Client: The target is the bacterial UPF0434 protein PYK22_02866, and the binder is an antibody Fv.

Target sequence: MAISKELLEILVCPLCKTKVELKPDGSGLKCAQCKRVYPIRDDIPVMLIDEAQIEDDQPQVSSGTAS

Starting design, each chain numbered sequentially: VH: QVQLQQSGPDVVRPGVSVKISCKGSGYTITDYGNHWVKQSHAKSLEWIGVIILKFDILKYNQKFKGKAAITVDKSSSTAYLELARLTSEDSAIYYCASQKILEAMEYWGQGTSVTVSS VL: DIVLTQSPATLSVTPGDSVSLSCRASQTLADPLHWYQQKSHESPRLLIKYASTLESGIPSRFSGSGSGTDFTLSINSVETEDFGMYFCQQLDFITSTFGAGTKLELK

Modelled complex:
């Protein structure tokens, strides 16, 4: 069961209050601001700060985006 | 104005099932979190689970998997809780509660008493 | 899973007293912590949402504070209608946990 587009439009990082994006592999919801990745368990987002891991590396820099 | 009206009290024998209804008005039932909460005689509140039809979400507290089944009939704007294989430990007051997504459980039904007696 | 620990289990007070009820979370909460009142023979009623936002229609003697793991519900000058149970709730998107409650009762 996939997370719907409508749900993704309303979810925000609980810390930054900014939109989260579904990772390409479907493994979590990433905040572009703080780089926290919120887990998805049983197809339900877990929007808790202590459950998130910070993923500060830049696996895709082919677009030329500086950080 | 949002209102939740639950079915009346049930007195049942052990081993049977009961189905509790929660009729909602004043909102679009498919767009809300339709929660169920158990209150035992110890007065504690236990979250049973939620159904949200808009997002195809059905989630149970692990404690209630195999005990509870939550459904919604959108044509009648009614949520249901079915409790299976009842024992005396299932005797409680059961509440429905409605949550606008990302908000609190603002609206509660009046509660339905279930008494499991021998 | 998140555990919410409420203390004390019971507060015995006289009308006019001011009280504080504690709710401690087992992990950090951004602010999805809510408070409910339940009077005898009634359904729970939302009092405070998001730790500190008073729900419409709730008297101003109620207030909430706290963040992270420690949250407080305060009642300034308890009235006789305030006796009952008080529950804190964590509601993460749609997954919920309640504290065991604090009973506020007449001394």
């Amino acid at each position: 069961m996939a997370i719907s587009k409508e749900l993704l439009e309303i979810l925000v990082c609980p810390l930054c209050k900014t939109k989260v994006e579904l990772k390409p592999d479907g493994s979590g919801l990433k905040c572009a601001q703080c780089k926290r990745v919120y887990p998805i368990r049983d197809d339900i987002p877990v929007m808790l700060i202590d459950e998130a891991q910070i993923e500060d590396d830049q696996p895709q820099v082919s677009s030329g985006t500086a950080s | 104005q949002v209102q939740l009206q639950q079915s009346g009290p049930d007195v049942v024998r052990p081993g049977v099932s009961v189905k509790i209804s929660c009729k909602g008005s004043g909102y679009t039932i498919t767009d809300y979190g339709n929660h169920w909460v158990k209150q035992s005689h110890a007065k504690s509140l236990e979250w049973i689970g939620v159904i949200i039809l808009k997002f195809d979400i059905l989630k149970y507290n692990q404690k209630f998997k195999g005990k509870a089944a939550i459904t919604v009939d959108k044509s009648s704007s009614t949520a249901y809780l079915e409790l299976a294989r009842l024992t005396s430990e299932d005797s409680a007051i059961y509440y429905c509660a409605s949550q606008k997504i990302l908000e609190a459980m603002e609206y509660w039904g009046q509660g339905t008493s279930v008494t499991v007696s021998s | 899973d998140i555990v919410l620990t409420q203390s004390p289990a019971t507060l015995s007070v006289t009308p006019g007293d001011s009280v504080s009820l504690s709710c401690r979370a087992s992990q950090t909460l951004a602010d999805p912590l809510h408070w409910y009142q339940q009077k005898s023979h009634e359904s729970p009623r939302l009092l405070i949402k998001y730790a500190s936002t008073l729900e419409s229609g709730i008297p101003s003697r109620f207030s909430g504070s706290g963040s992270g793991t420690d949250f407080t519900l305060s009642i300034n000058s308890v009235e006789t209608e305030d006796f009952g149970m008080y529950f804190c709730q964590q509601l993460d998107f749609i997954t919920s946990t309640f504290g065991a409650g604090t009973k506020l009762e007449l001394k």

Consultant: All structures and outcomes here are computed, from an assessment of each modelled interface, rather than measured.

Client: What does light D92K + F93M do, in CDR-L3?

Consultant: This candidate is predicted to bind worse than the start. Light Asp92 originally hydrogen-bonds to the backbone of target Met47 and lies against Met47 and Leu48, while light Phe93 covers the target's Leu7, Leu11 and Pro45. The edited antibody has no reliable placement, so its contacts are unknown. The start remains the working design.

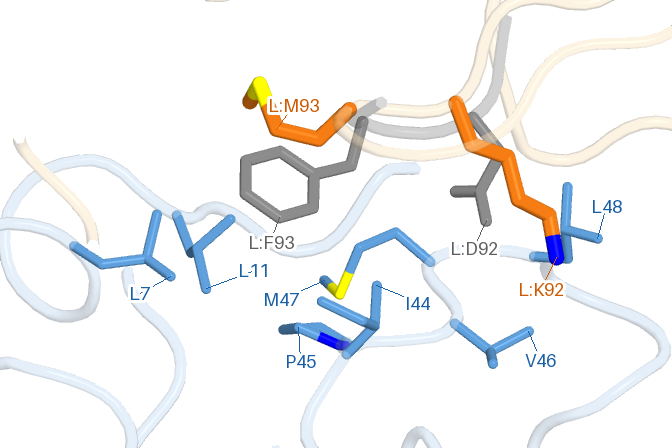
Light D92K + F93M is overlaid on the earlier pose near target Leu7, Leu11, Pro45, Met47 and Leu48, with old side chains gray, new ones orange and target residues blue. Dashes in these pictures mark polar contacts in a single prediction; only those that persist from model to model count as bonds in the text.

Client: How about heavy L102A + light D31E?

Consultant: Predicted binding is about the same, so neither edit is kept. In CDR-H3, heavy Leu102 rests on target Ile10, which alanine only grazes. In CDR-L1, glutamate preserves light Asp31's salt bridge to target Lys17. Heavy Lys54 also gains a salt bridge to target Glu6, which may offset the lost packing.

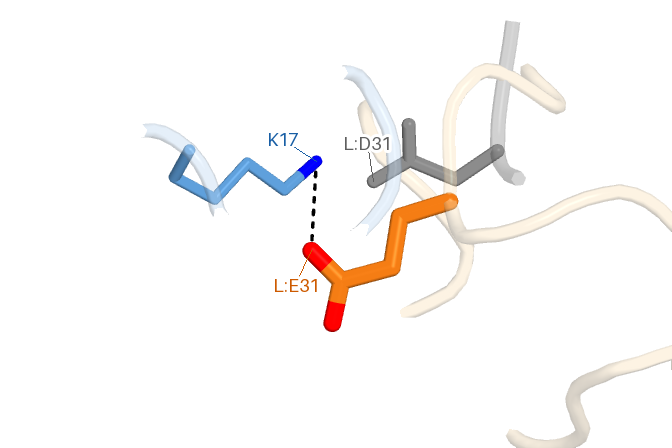
Light D31E is shown beside target Lys17.

Client: And heavy G33F + light P32Y, in CDR-H1 and CDR-L1?

Consultant: The pair is expected to enhance affinity greatly, and it becomes the working design. Light Pro32 has no steady target contact, whereas tyrosine lies against target Pro14, and aromatic rings often pack well on proline. Heavy position 33 makes no lasting contact before or after. Elsewhere in the light chain, Thr28 gains target Ile49 and Phe93 gains Met47, while Ala30 loses Pro14 and Asp92 loses Met47. Neither edit can be credited alone.

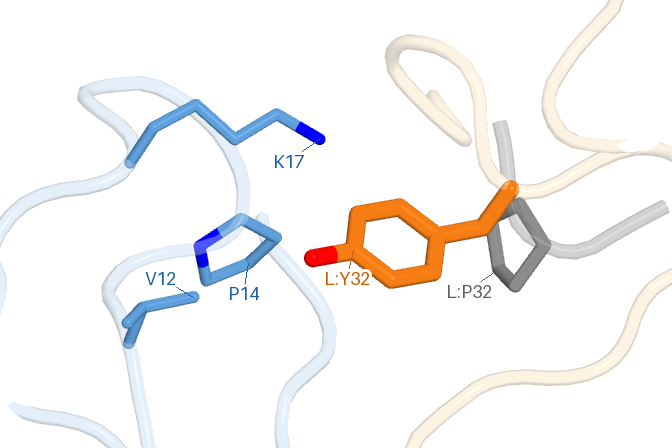
Light P32Y is shown with target Val12, Pro14 and Lys17.

Client: What happens with light Y32A + F93L?

Consultant: It scores below the working design and is dropped. Alanine gives up the tyrosine's contact with target Pro14. Leucine keeps target Leu11 but loses Leu7, Pro45 and Met47, although light Ile94 picks up Pro45. Both edits remove an aromatic ring, so reduced hydrophobic coverage is a likely cause.

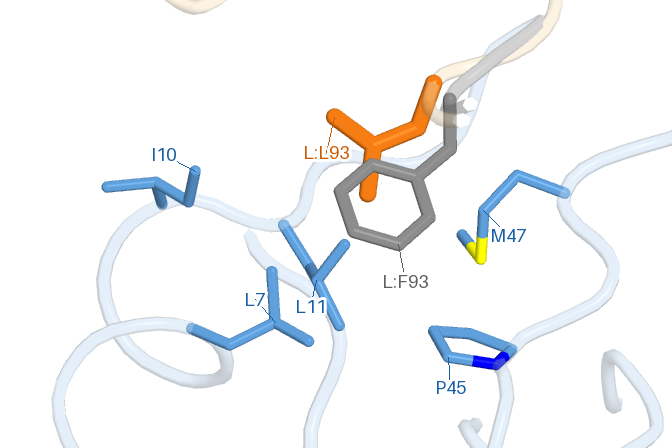
Light F93L is shown with target Leu7, Ile10, Leu11, Pro45 and Met47.

Client: What about heavy I57Y + L58Y, in CDR-H2?

Consultant: Predicted binding is far weaker, and the working design stands. Heavy Ile57 only brushes target Leu7 and Ile44, and heavy Leu58 brushes Ile44. With the tyrosines, no dependable pose emerges. The rings may be too bulky here, but there are no modelled contacts to confirm that.

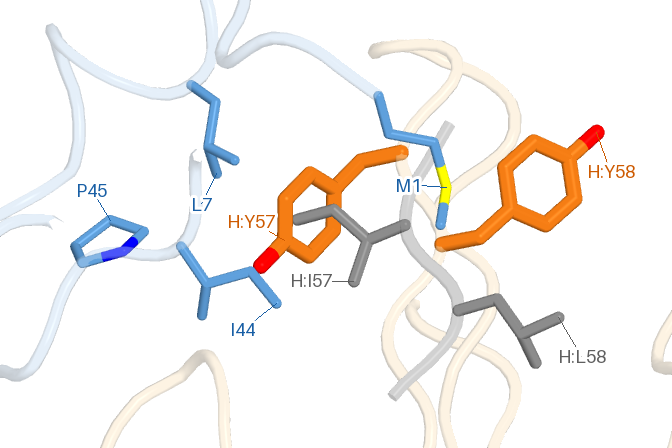
Heavy I57Y + L58Y is shown near target Leu7, Ile44 and Pro45.

Client: How does heavy L58I + light D31Y fare?

Consultant: It is predicted to bind much worse and is set aside. Heavy position 58 loses its faint touch on target Ile44. Light Tyr31 lies against target Pro14 and Lys17, but cannot form aspartate's salt bridge. Heavy Lys59 also leaves target Ile44, and light Phe93 leaves Met47. The missing charge pair is a plausible cause, though this candidate cannot separate the edits.

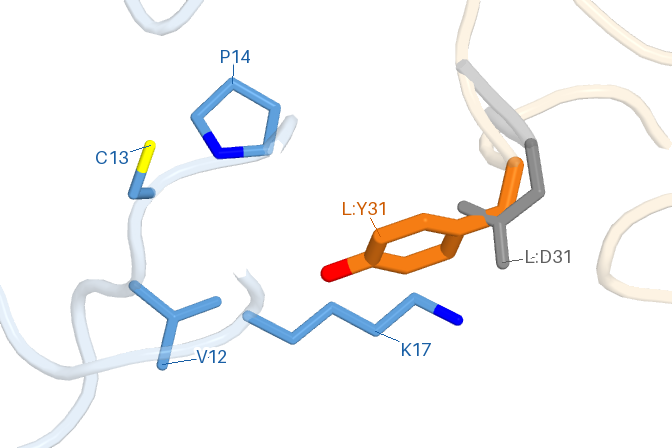
Light D31Y is shown with target Val12, Cys13, Pro14 and Lys17.

Client: What comes of light D92I + I94V?

Consultant: Predicted binding is stronger, and both edits join the working design. Light Asp92 packs only against target Leu48, whereas isoleucine reaches Met47 too, and a nonpolar side chain plausibly suits these greasy neighbours. The smaller light Val94 keeps just a faint contact with target Ile44, which heavy Ile57 now packs against. The gain comes despite light Thr28 losing its hydrogen bonds to target Asp50.

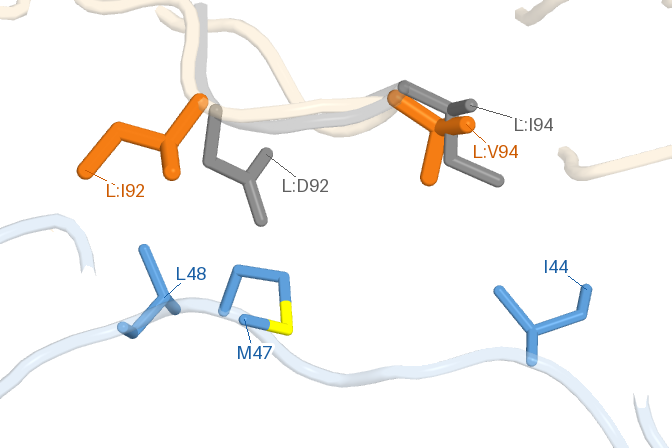
Light D92I + I94V is shown with target Ile44, Met47 and Leu48.

Client: And heavy Y32F + L102K?

Consultant: This candidate scores above the working design and replaces it. Heavy position 32, in CDR-H1, has no steady target contact with either ring. Heavy Lys102 rests on target Ile10 as leucine does, presumably through its hydrocarbon stem, while heavy Ile57 loses its packing on target Ile44. These contacts do not explain the gain.

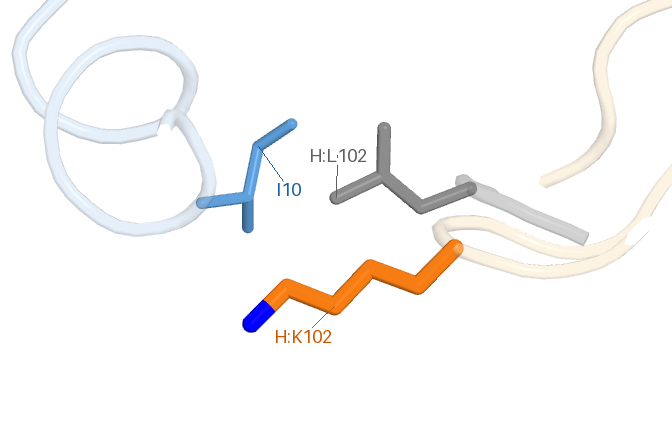
Heavy L102K is shown beside target Ile10.

Client: What does heavy F33R do by itself?

Consultant: It is expected to reduce affinity sharply, so heavy Phe33 stays. The phenylalanine has no steady target contact, and arginine only grazes target Ile10. Heavy Ile101 loses its packing on Ile10, though light Thr28 regains a backbone hydrogen bond to target Asp50. The ring may support the neighbouring CDR-H3, or a charge may be unwelcome at this spot.

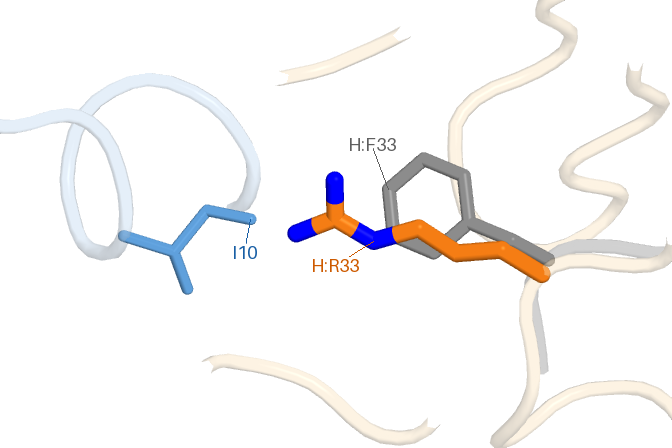
Heavy F33R is shown near target Ile10.

Client: How about light F93W?

Consultant: Predicted binding is weaker, and phenylalanine is retained. Light Phe93 covers target Leu7, Leu11, Pro45 and Met47. Tryptophan trades the Pro45 packing for a hydrogen bond to that residue's backbone, keeps the rest and adds Ile10. The contacts alone do not explain the loss; perhaps the larger ring fits this hydrophobic patch less comfortably.

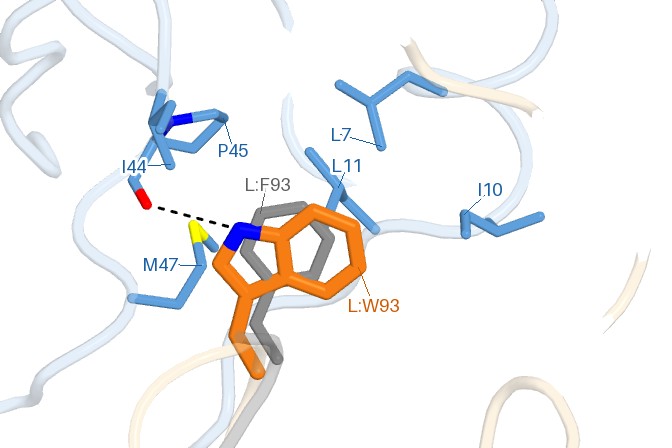
Light F93W is shown with target Leu7, Ile10, Leu11, Pro45 and Met47.

Client: What about heavy I101F + light Y32L?

Consultant: The pair scores far below the working design and is not carried forward. In CDR-H3, heavy Phe101 contacts target Ile10 as isoleucine does, but heavy Lys102 loses that contact. Light Tyr32 by now spans target Pro14 and Lys17, whereas leucine reaches only Pro14. Light Ile2 also leaves target Leu48, while light Thr28 gains a backbone hydrogen bond to Asp50. Crowding at Ile10 and thinner coverage of Lys17 could both contribute.

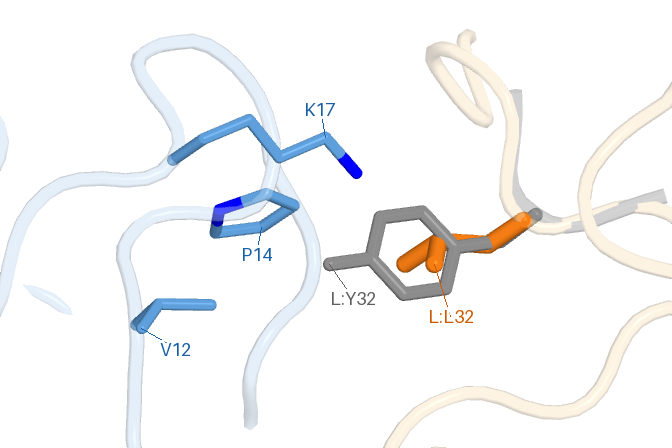
Light Y32L is shown with target Val12, Pro14 and Lys17.

Client: And light D31Y on its own?

Consultant: It is predicted to bind far worse, so light Asp31 stays. Tyrosine lies against target Lys17, but the salt bridge is gone and other contacts are unchanged. Since glutamate keeps the bridge in a candidate with unchanged predicted binding, the negative charge appears to be what matters.

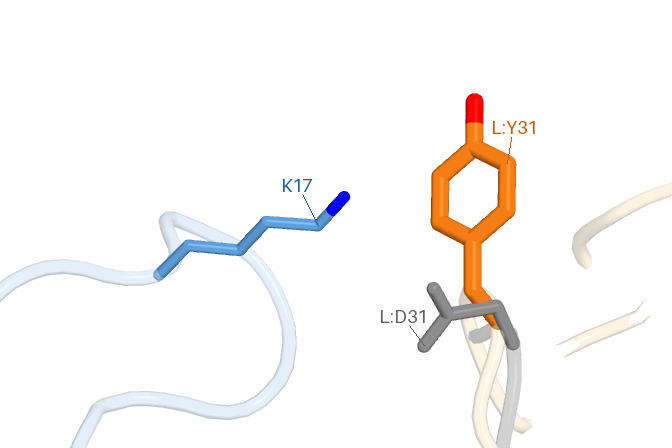
Light D31Y is shown beside target Lys17.

Client: What happens with light I92F + F93T?

Consultant: Expected affinity falls steeply, and the working design is unchanged. Light Ile92 and Phe93 together cover target Leu7, Leu11, Pro45, Met47 and Leu48, whereas the candidate cannot be placed with confidence. A small, polar threonine seems a poor substitute on that surface, and a ring one position earlier evidently does not compensate.

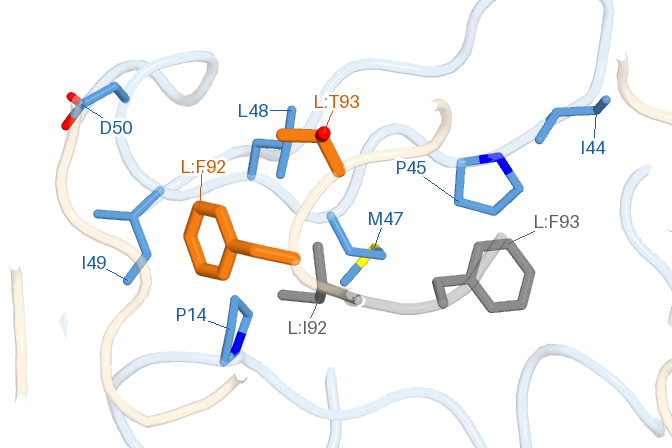
Light I92F + F93T is overlaid on the earlier pose near target Pro45, Met47 and Leu48.

Client: How does light Q90M fare, in CDR-L3?

Consultant: It is predicted to bind better and enters the working design. Light Gln90 just brushes target Leu48, and methionine has no steady target contact. However, light Thr95 now packs against Leu48. The benefit may therefore be indirect, with methionine changing how the loop sits.

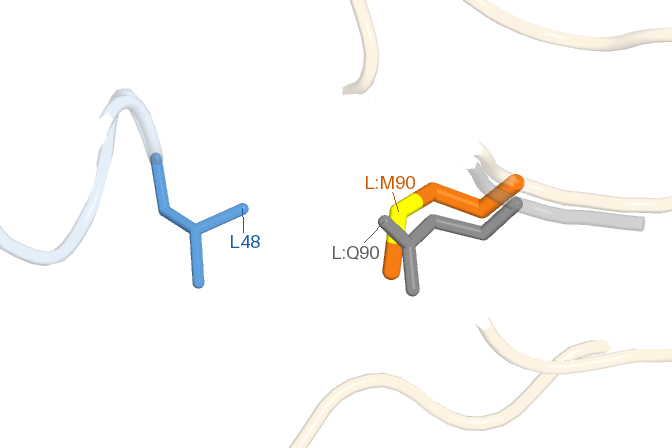
Light Q90M is shown near target Leu48.

Client: And light Y32E + I92L?

Consultant: This candidate is expected to reduce affinity and is not kept. Light Glu32 forms a salt bridge to target Lys17 but gives up tyrosine's packing on Pro14 and Lys17. Light Leu92 keeps target Leu48 and exchanges Met47 for Pro14. With light Asp31 already paired to Lys17, another acid may add too little to repay the lost packing.

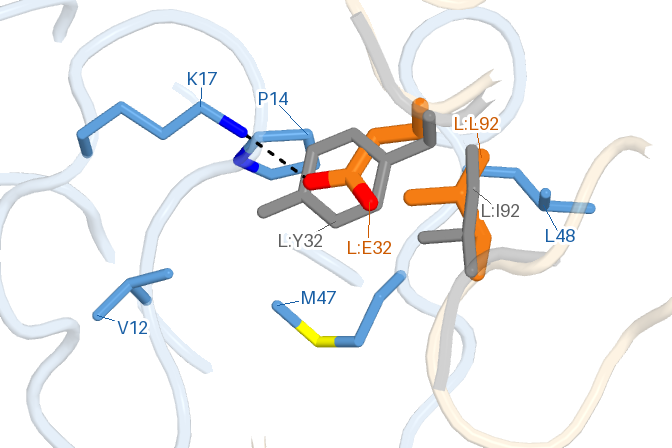
Light Y32E + I92L is shown with target Pro14, Lys17, Met47 and Leu48.

Client: Which design is best overall?

Consultant: The working design after light Q90M, carrying heavy Y32F + G33F + L102K and light P32Y + Q90M + D92I + I94V. Its predicted binding is far stronger than the start's, and its interface is modelled with confidence.

Final design: VH: QVQLQQSGPDVVRPGVSVKISCKGSGYTITDFFNHWVKQSHAKSLEWIGVIILKFDILKYNQKFKGKAAITVDKSSSTAYLELARLTSEDSAIYYCASQKIKEAMEYWGQGTSVTVSS VL: DIVLTQSPATLSVTPGDSVSLSCRASQTLADYLHWYQQKSHESPRLLIKYASTLESGIPSRFSGSGSGTDFTLSINSVETEDFGMYFCQMLIFVTSTFGAGTKLELK

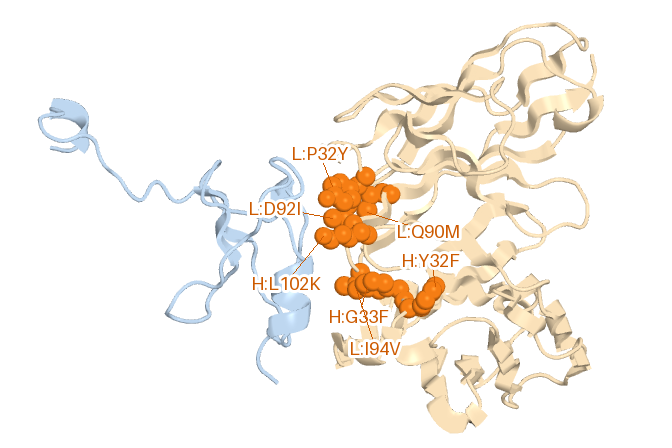
The final complex shows the target in pale blue and the binder in pale orange, with side chains that differ from the start as orange spheres.

Client: What does this target want from a binder?

Consultant: The predictions favor close hydrophobic packing alongside a salt bridge. Light position 93 does best with phenylalanine, over target Leu7, Leu11, Pro45 and Met47. Light position 31 favors an acid facing target Lys17, with tyrosine at light 32 covering Pro14 and Lys17. Isoleucine at light 92 suits target Met47 and Leu48, though the evidence for it and for Tyr32 comes from paired edits.

On the heavy chain, Phe55, Ile101 and Lys102 cover target Ile10 on its helix, while Ile57 and Lys59 rest on target Ile44. Heavy Phe33 and light Met90 are favored without steady target contact, probably as loop supports.

The predictions argue against tyrosine at light 31, arginine at heavy 33 and tryptophan at light 93. Candidates that remove the ring at light 32 or 93, or put tyrosines at heavy 57 and 58 together, also score lower.